Q: The target is translation initiation factor IF-3 from an unclassified Parcubacteria group organism.

Target sequence: MNTNDEIRLIDEAGKQLGIVPLAEAKKIAQDHNLDLVLITAKVKPPIYKLGDLEKFRYAQEKKYKKQKLRERQRVAKIIRLGFNEGIHDLQIKAKKAQEFLESGYSITIEMRLRGREKAHEDIAQQKITDFLTAILTPYTLIQPLTKTPSGFTMSLKK

Starting binder: SEKIRKIVLEELEKHKKELIEKGFTYLQVFVEKDGSGMQIFAAKKPNGKPEPFKLKDSVFTDPENYLEYRFEIIDGEIILIEEN

In silico complex, binder last:
Amino acid sequence: MNTNDEIRLIDEAGKQLGIVPLAEAKKIAQDHNLDLVLITAKVKPPIYKLGDLEKFRYAQEKKYKKQKLRERQRVAKIIRLGFNEGIHDLQIKAKKAQEFLESGYSITIEMRLRGREKAHEDIAQQKITDFLTAILTPYTLIQPLTKTPSGFTMSLKK
Amino acid sequence: SEKIRKIVLEELEKHKKELIEKGFTYLQVFVEKDGSGMQIFAAKKPNGKPEPFKLKDSVFTDPENYLEYRFEIIDGEIILIEEN
Repeated sequence: MNTNDEIRLIDEAGKQLGIVPLAEAKKIAQDHNLDLVLITAKVKPPIYKLGDLEKFRYAQEKKYKKQKLRERQRVAKIIRLGFNEGIHDLQIKAKKAQEFLESGYSITIEMRLRGREKAHEDIAQQKITDFLTAILTPYTLIQPLTKTPSGFTMSLKK
Repeated sequence: SEKIRKIVLEELEKHKKELIEKGFTYLQVFVEKDGSGMQIFAAKKPNGKPEPFKLKDSVFTDPENYLEYRFEIIDGEIILIEEN
């Protein structure tokens, strides 16, 4: 980018200083002991802001970590519970759930009921309760226990 | 939803003594939008592990048709924290 090329300059407080040559913007930044930070080059003229580059990088890193955590929470790991599973198998699956929750993933619990099992929803609900009890780490419910045509579902996150 | 919130609060008040006795201080409550079903999950602290407190008789059939409320029990009072 040529130093005579024009840019849109914004001061540290967000006030527009107008369209100026890049060379002039650099001098303004130097005179105020500030950095010239590119906001976007997708428009003409490109937009720059006066600011502290170190504070800007810190804020961007914080945004990125927050966005990445949100993306993990949108990725659901499915844990399927069997109607006839014993407590040992539920405990194994609860430990897997803990690992996913600790890594920031959400969990969708699915229990499919087949044939005569559909007449025993109280047993299915108790098995889901036993599974939840076996999770030893904190979590928050996203979706309550919900009956579906094929059985039950529920969703958790950290 | 003001009507549903009142129904939720009335139900929670019926259980408040038991909730306090068991050491619960944080509640996550789901209720169907017509008020017909309610699930209560209770934890001993806001970032704790919730336990099903009232679940068996209130299984939802529509995964998109519920409201969510969050409460804390502070000094014996049920305080609404969040409503969705």

A: All the structures here are predicted, and every outcome rests on their computed interfaces rather than on measurement.

Q: What do the binder swaps K49M, F60A and Y66L do in the first round?

A: Together they are predicted to impair binding. Originally, Lys49 hydrogen-bonds to the backbone of target Thr133 and Ile135, Phe60 rests against target Pro144, and Tyr66 meets that proline while hydrogen-bonding to the backbone of target Ile142. Methionine and leucine cannot make those side-chain bonds, and alanine offers little surface. The variant cannot be placed reliably, so the start remains the working design.

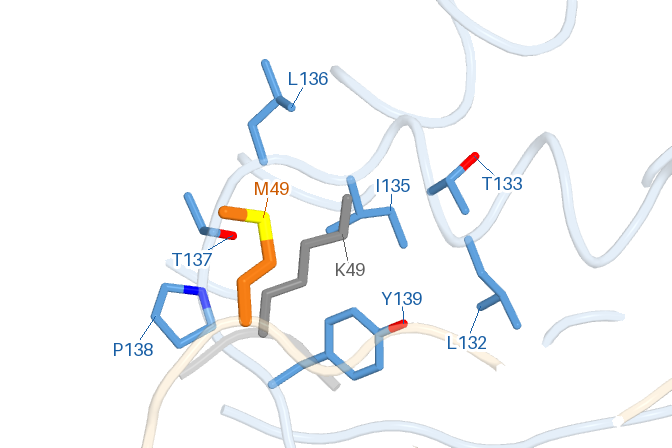
K49M is shown near target Thr133 and Ile135, with the old side chain gray, the new one orange and target residues blue. These views use one predicted model apiece and draw its polar contacts as dashes; the text follows the consensus of the predictions, so the two can differ.

Q: How about Q28N with F60I?

A: The pair ranks higher and becomes the working design. Gln28, on the binder's first strand, hydrogen-bonds to the backbone of target Leu141, whereas the shorter Asn28 only grazes that residue. Ile60 preserves phenylalanine's contact with target Pro144 and its backbone bond to target Lys147. Elsewhere, binder Lys49 gains target Thr137 and Tyr139, and binder Ser58 bonds to target Gln125, though binder Val59 loses some contacts. Neither swap can be credited alone.

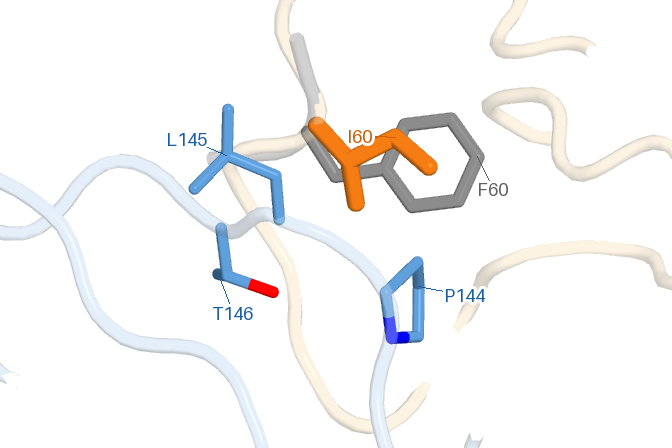
F60I is shown beside target Pro144, Leu145 and Thr146.

Q: And Q39L, D57E and Y66H?

A: These rank far lower, with no dependable placement on the target. Gln39, on the binder's second strand, normally hydrogen-bonds to the backbone of target Leu145, which a leucine side chain cannot do. Histidine may be too short to replace Tyr66's bond to target Ile142. Asp57 reaches target Gln125 through its backbone, which glutamate could in principle still do.

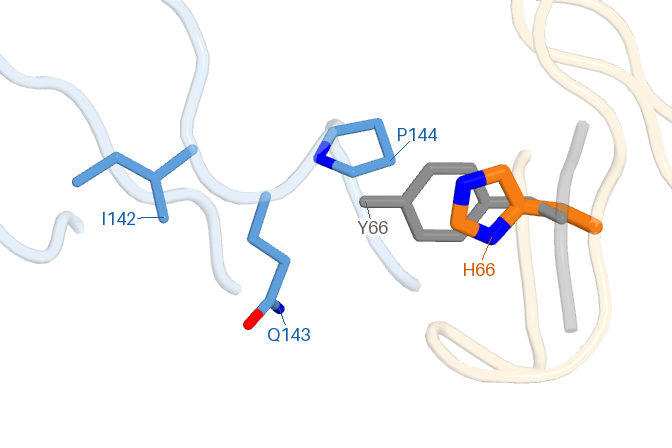
Y66H is shown with target Ile142, Gln143 and Pro144.

Q: What does K44D do alone?

A: It is predicted to be neutral and is not kept. Neither residue at this loop position stays in touch with the target. Binder Ser58 loses its bond to target Gln125, at no evident cost.

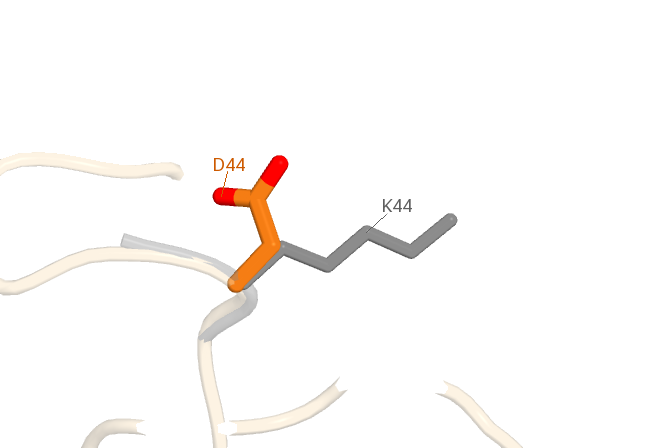
K44D is shown with the old binder overlaid on the new pose and no target residue close enough to draw.

Q: What about T61E, P63L and Y66M?

A: The combination is predicted to be strongly deleterious. In the working design, Thr61 skims target Thr146 and Lys147, and Pro63 leans on target Thr146. The variant's binding mode is uncertain. Removing proline may loosen the loop, and methionine lacks Tyr66's hydroxyl. Every variant so far without Tyr66 ranks lower, though always with other swaps present.

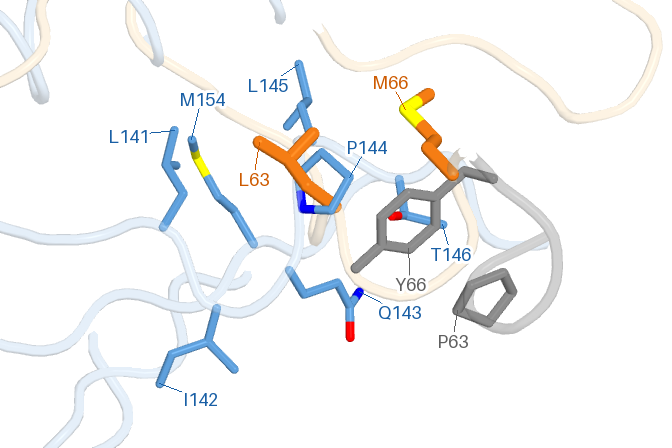
P63L and Y66M are overlaid on the earlier pose, near target Ile142, Pro144 and Thr146.

Q: How does P50L fare?

A: It is predicted to improve binding and joins the working design. Like proline, Leu50 lies against target Tyr139 and hydrogen-bonds to it through the binder's backbone, while neighboring Lys49 actually loses some packing. The contacts do not explain the gain, though leucine may let the loop settle more comfortably.

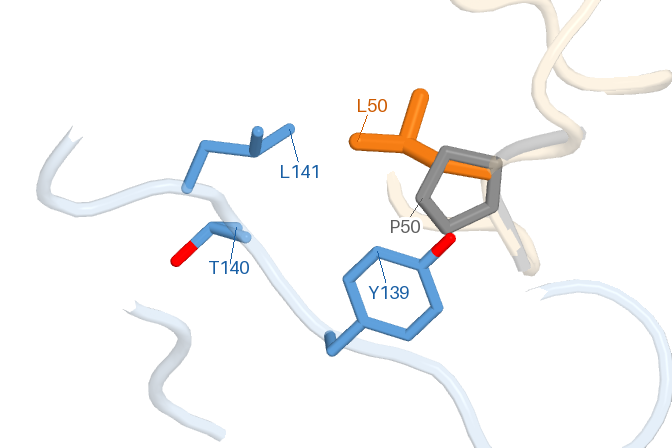
P50L is shown near target Tyr139 and Leu141, with the old binder overlaid on the new pose.

Q: And S58L with E72D?

A: This pair ranks lower and is dropped. Ser58's backbone bond to target Gln125 fades to a glancing contact with leucine, and Asp72 loses Glu72's faint touch on target Lys42. That bond also disappears in the neutral K44D variant, so its loss alone is an unconvincing explanation.

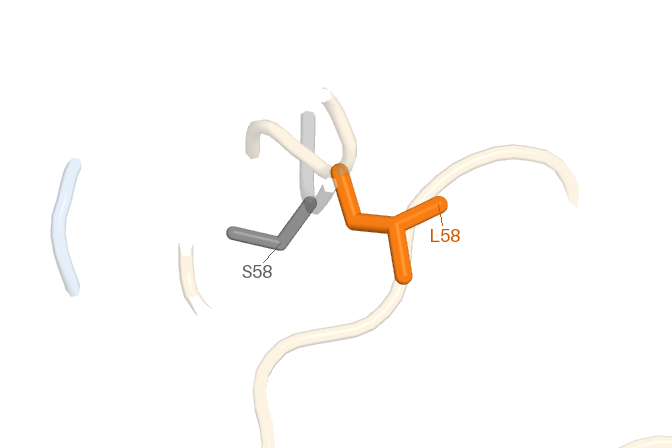
S58L is shown with no target residue close enough to draw.

Q: What does K44D do now that Leu50 is present?

A: Here it is predicted to impair binding severely. Position 44 still sits clear of the target, but the binder shifts, with its Lys49 losing target Leu136 and its Ser58 losing the bond to target Gln125. The effect seems indirect and dependent on the surrounding sequence. Lys44 stays for this round.

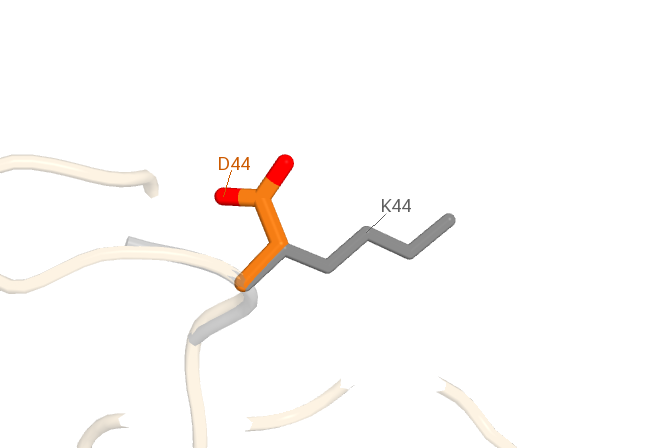
K44D is shown with the old binder overlaid on the new pose and no target residue within drawing range.

Q: What about I7L?

A: The ranking hardly moves, and the working design is unchanged. This swap exchanges similar hydrophobic residues in the binder's first helix, and neither engages the target.

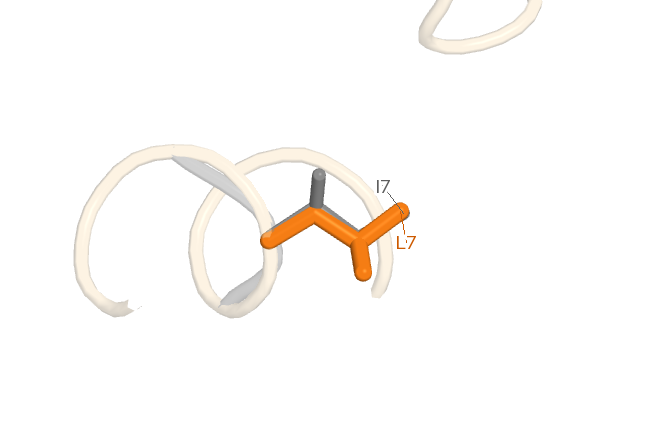
I7L is shown with the old binder overlaid on the new pose and no nearby target residue to draw.

Q: How do N28E, K44D and K54Q fare together?

A: They rank much lower, and no trustworthy pose emerges. Asn28 only brushes target Leu141, and a charged glutamate may sit poorly by that hydrophobic side chain. Lys44 and Lys54 have no lasting target contacts. Since K44D alone is already deleterious in this background's predictions, Glu28 need not be the cause.

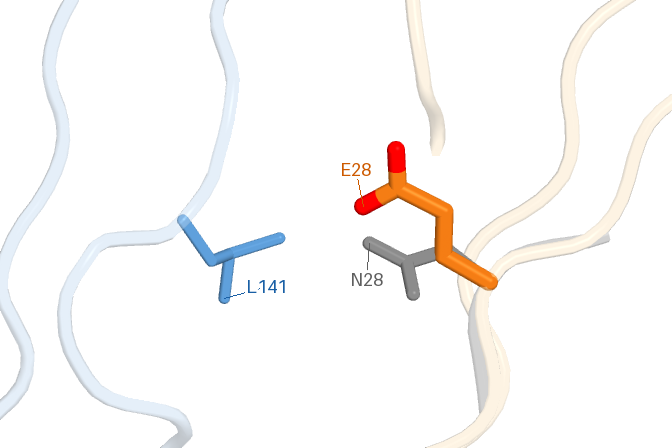
N28E is shown beside target Leu141, with the variant overlaid on the earlier pose.

Q: And I60W, P63Q and I81E?

A: A large loss of binding is predicted. Trp60 gives up Ile60's contact with target Pro144 and its backbone bond to target Lys147, merely skimming target Lys147 and Thr148. Pro63 meets target Gln143 and Thr146 and bonds through its backbone to target Arg72, but Gln63 retains only a light touch on Gln143. Position 81 stays off the interface. Tryptophan's bulk or the missing proline plausibly unseats the loop.

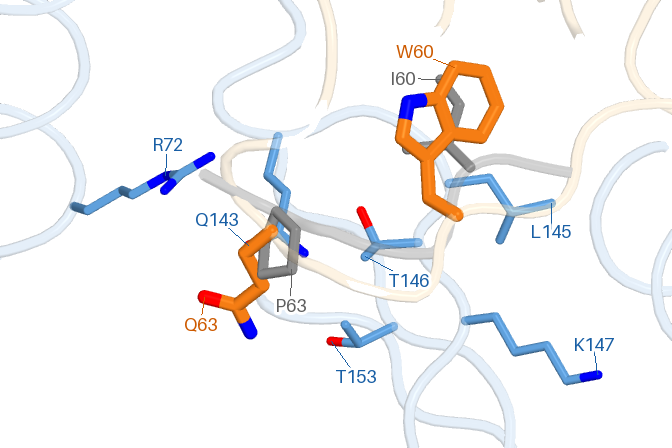
I60W and P63Q are shown near target Arg72, Gln143, Thr146 and Lys147, with the old binder overlaid on the new pose.

Q: What happens with F41I, L55I and I60F?

A: The variant ranks far lower and cannot be positioned with confidence. Phe41, on the second strand, covers target Leu141 and Met154, Leu55 meets target Leu145, and Ile60 meets target Pro144. Phe60 makes the same contacts as Ile60 in the starting design, so losing Phe41's broad ring is a reasonable suspect, though an unproven one.

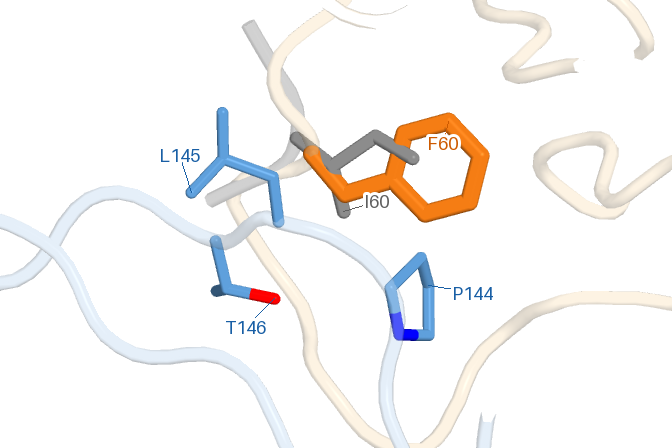
I60F is shown beside target Pro144, Leu145 and Thr146.

Q: What about K54Q by itself?

A: Its predicted effect is neutral, so Lys54 stays. Neither side chain on this third-strand position engages the target, which suggests K54Q is not the main problem in the earlier N28E combination.

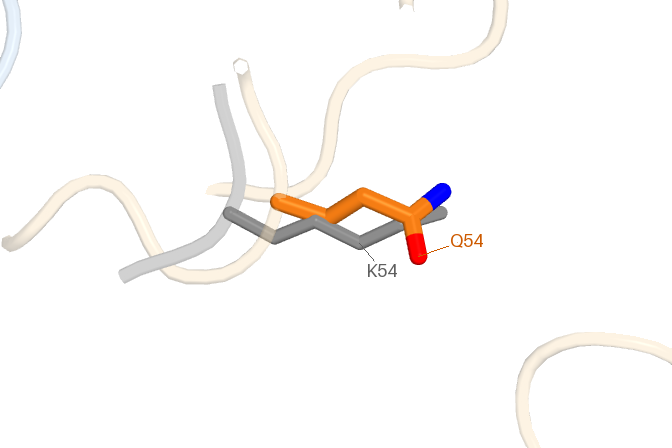
K54Q is shown with no target residue near enough to draw.

Q: And E32M?

A: It ranks about level and is left out. Position 32, on the first strand, is off the interface with either residue. Binder Ser58 again loses its bond to target Gln125 without an apparent penalty.

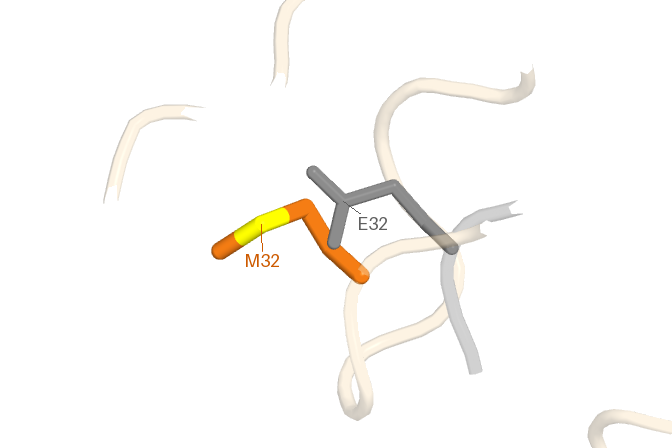
E32M is shown with no target residue close enough to include.

Q: How about F30W, E51I and E72P?

A: These are predicted to be highly deleterious. Trp30 retains Phe30's contacts with target Leu141 and Pro144, while Ile51 and Pro72 lose only faint touches on target Thr133 and Lys42, respectively. Such small changes do not account for the drop. Proline might disrupt the binder's fourth strand, or tryptophan might crowd the interface.

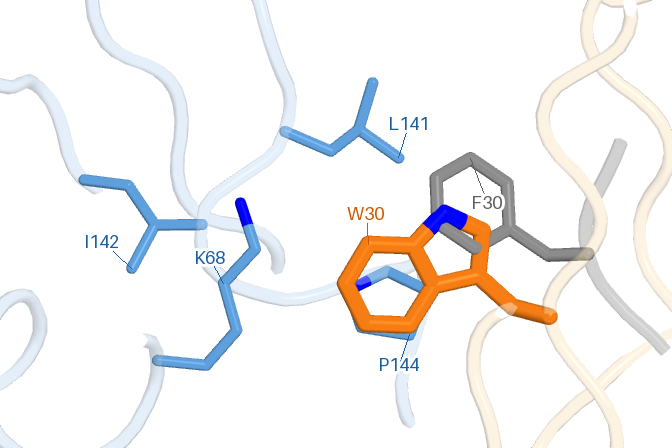
F30W is shown among target Lys68, Leu141, Ile142 and Pro144.

Q: What do I7L, K44D and E51Y do together?

A: They rank higher, and all three enter the working design. Where Glu51 only grazes target Thr133, Tyr51 settles against it, offering a broad ring to the helix surface. Leu7 and Asp44 remain away from the target, and binder Lys49 loses target Leu136. In the preceding working design, I7L alone is predicted to be neutral and K44D deleterious, so Tyr51 is the likeliest contributor, although it is never tried alone.

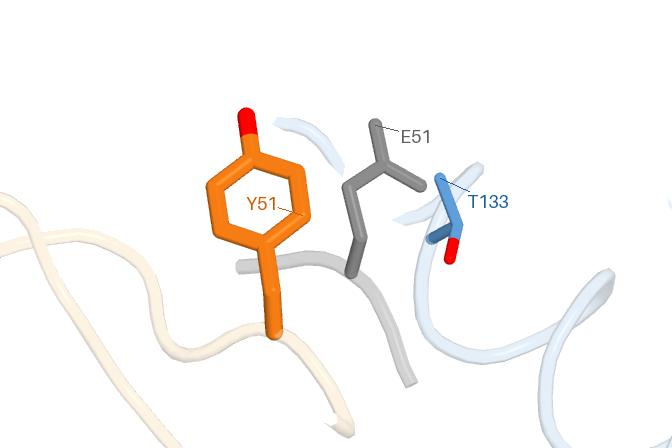
E51Y is shown beside target Thr133.

Q: And L55I by itself?

A: No real change in binding is predicted, so Leu55 stays. Its firm contact with target Leu145 gives way to light touches on target Gln125, Thr129 and Leu145. This loop position seems to tolerate either hydrophobic shape.

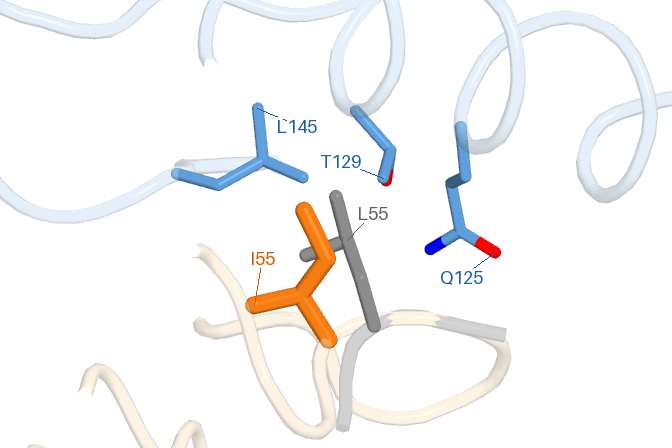
L55I is shown near target Gln125, Thr129 and Leu145.

Q: Which design is best overall?

A: The one carrying I7L, Q28N, K44D, P50L, E51Y and F60I ranks far higher than the start, and its interface is confidently predicted.

Final binder: SEKIRKLVLEELEKHKKELIEKGFTYLNVFVEKDGSGMQIFAADKPNGKLYPFKLKDSVITDPENYLEYRFEIIDGEIILIEEN

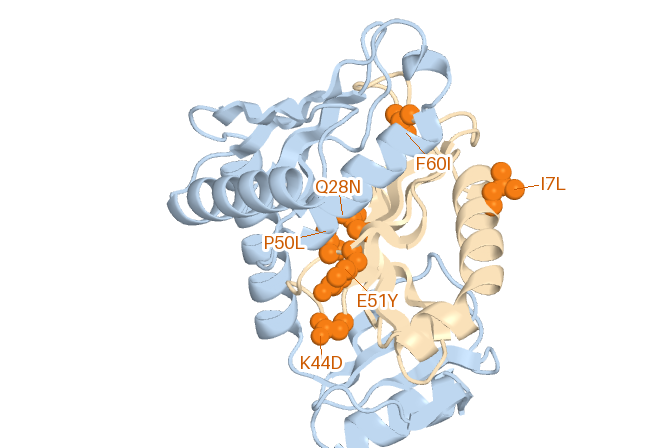
The final complex is shown with the target pale blue, the binder pale orange and side chains that differ from the start as orange spheres.

Q: What does this target want from a binder?

A: The predictions favor hydrophobic cover over the target's stretch from Leu141 to Lys147. Binder Phe30 and Phe41 cover Leu141, Phe30 and Ile60 meet Pro144, and leucine or isoleucine at 55 lies by Leu145. Binder Val59 and Pro63 add contacts with target Lys147 and Thr146.

They also favor hydrogen bonds to the target's exposed backbone: from the side chains of binder Gln39 to Leu145, Tyr66 to Ile142, and Lys49 to Leu132, Thr133 and Ile135, and from the backbone of Ile60 to Lys147. Nearby, binder Leu50 suits target Tyr139, and Tyr51 and Pro52 rest on the target helix around Thr129 to Thr133.

The predictions disfavor removing those bonding side chains, replacing Pro63 or Phe41, putting tryptophan at 30 or 60, and putting proline at 72, although all these warnings come from combined swaps. Positions away from the target are often neutral, but K44D shows that their predicted effect can depend on the rest of the binder.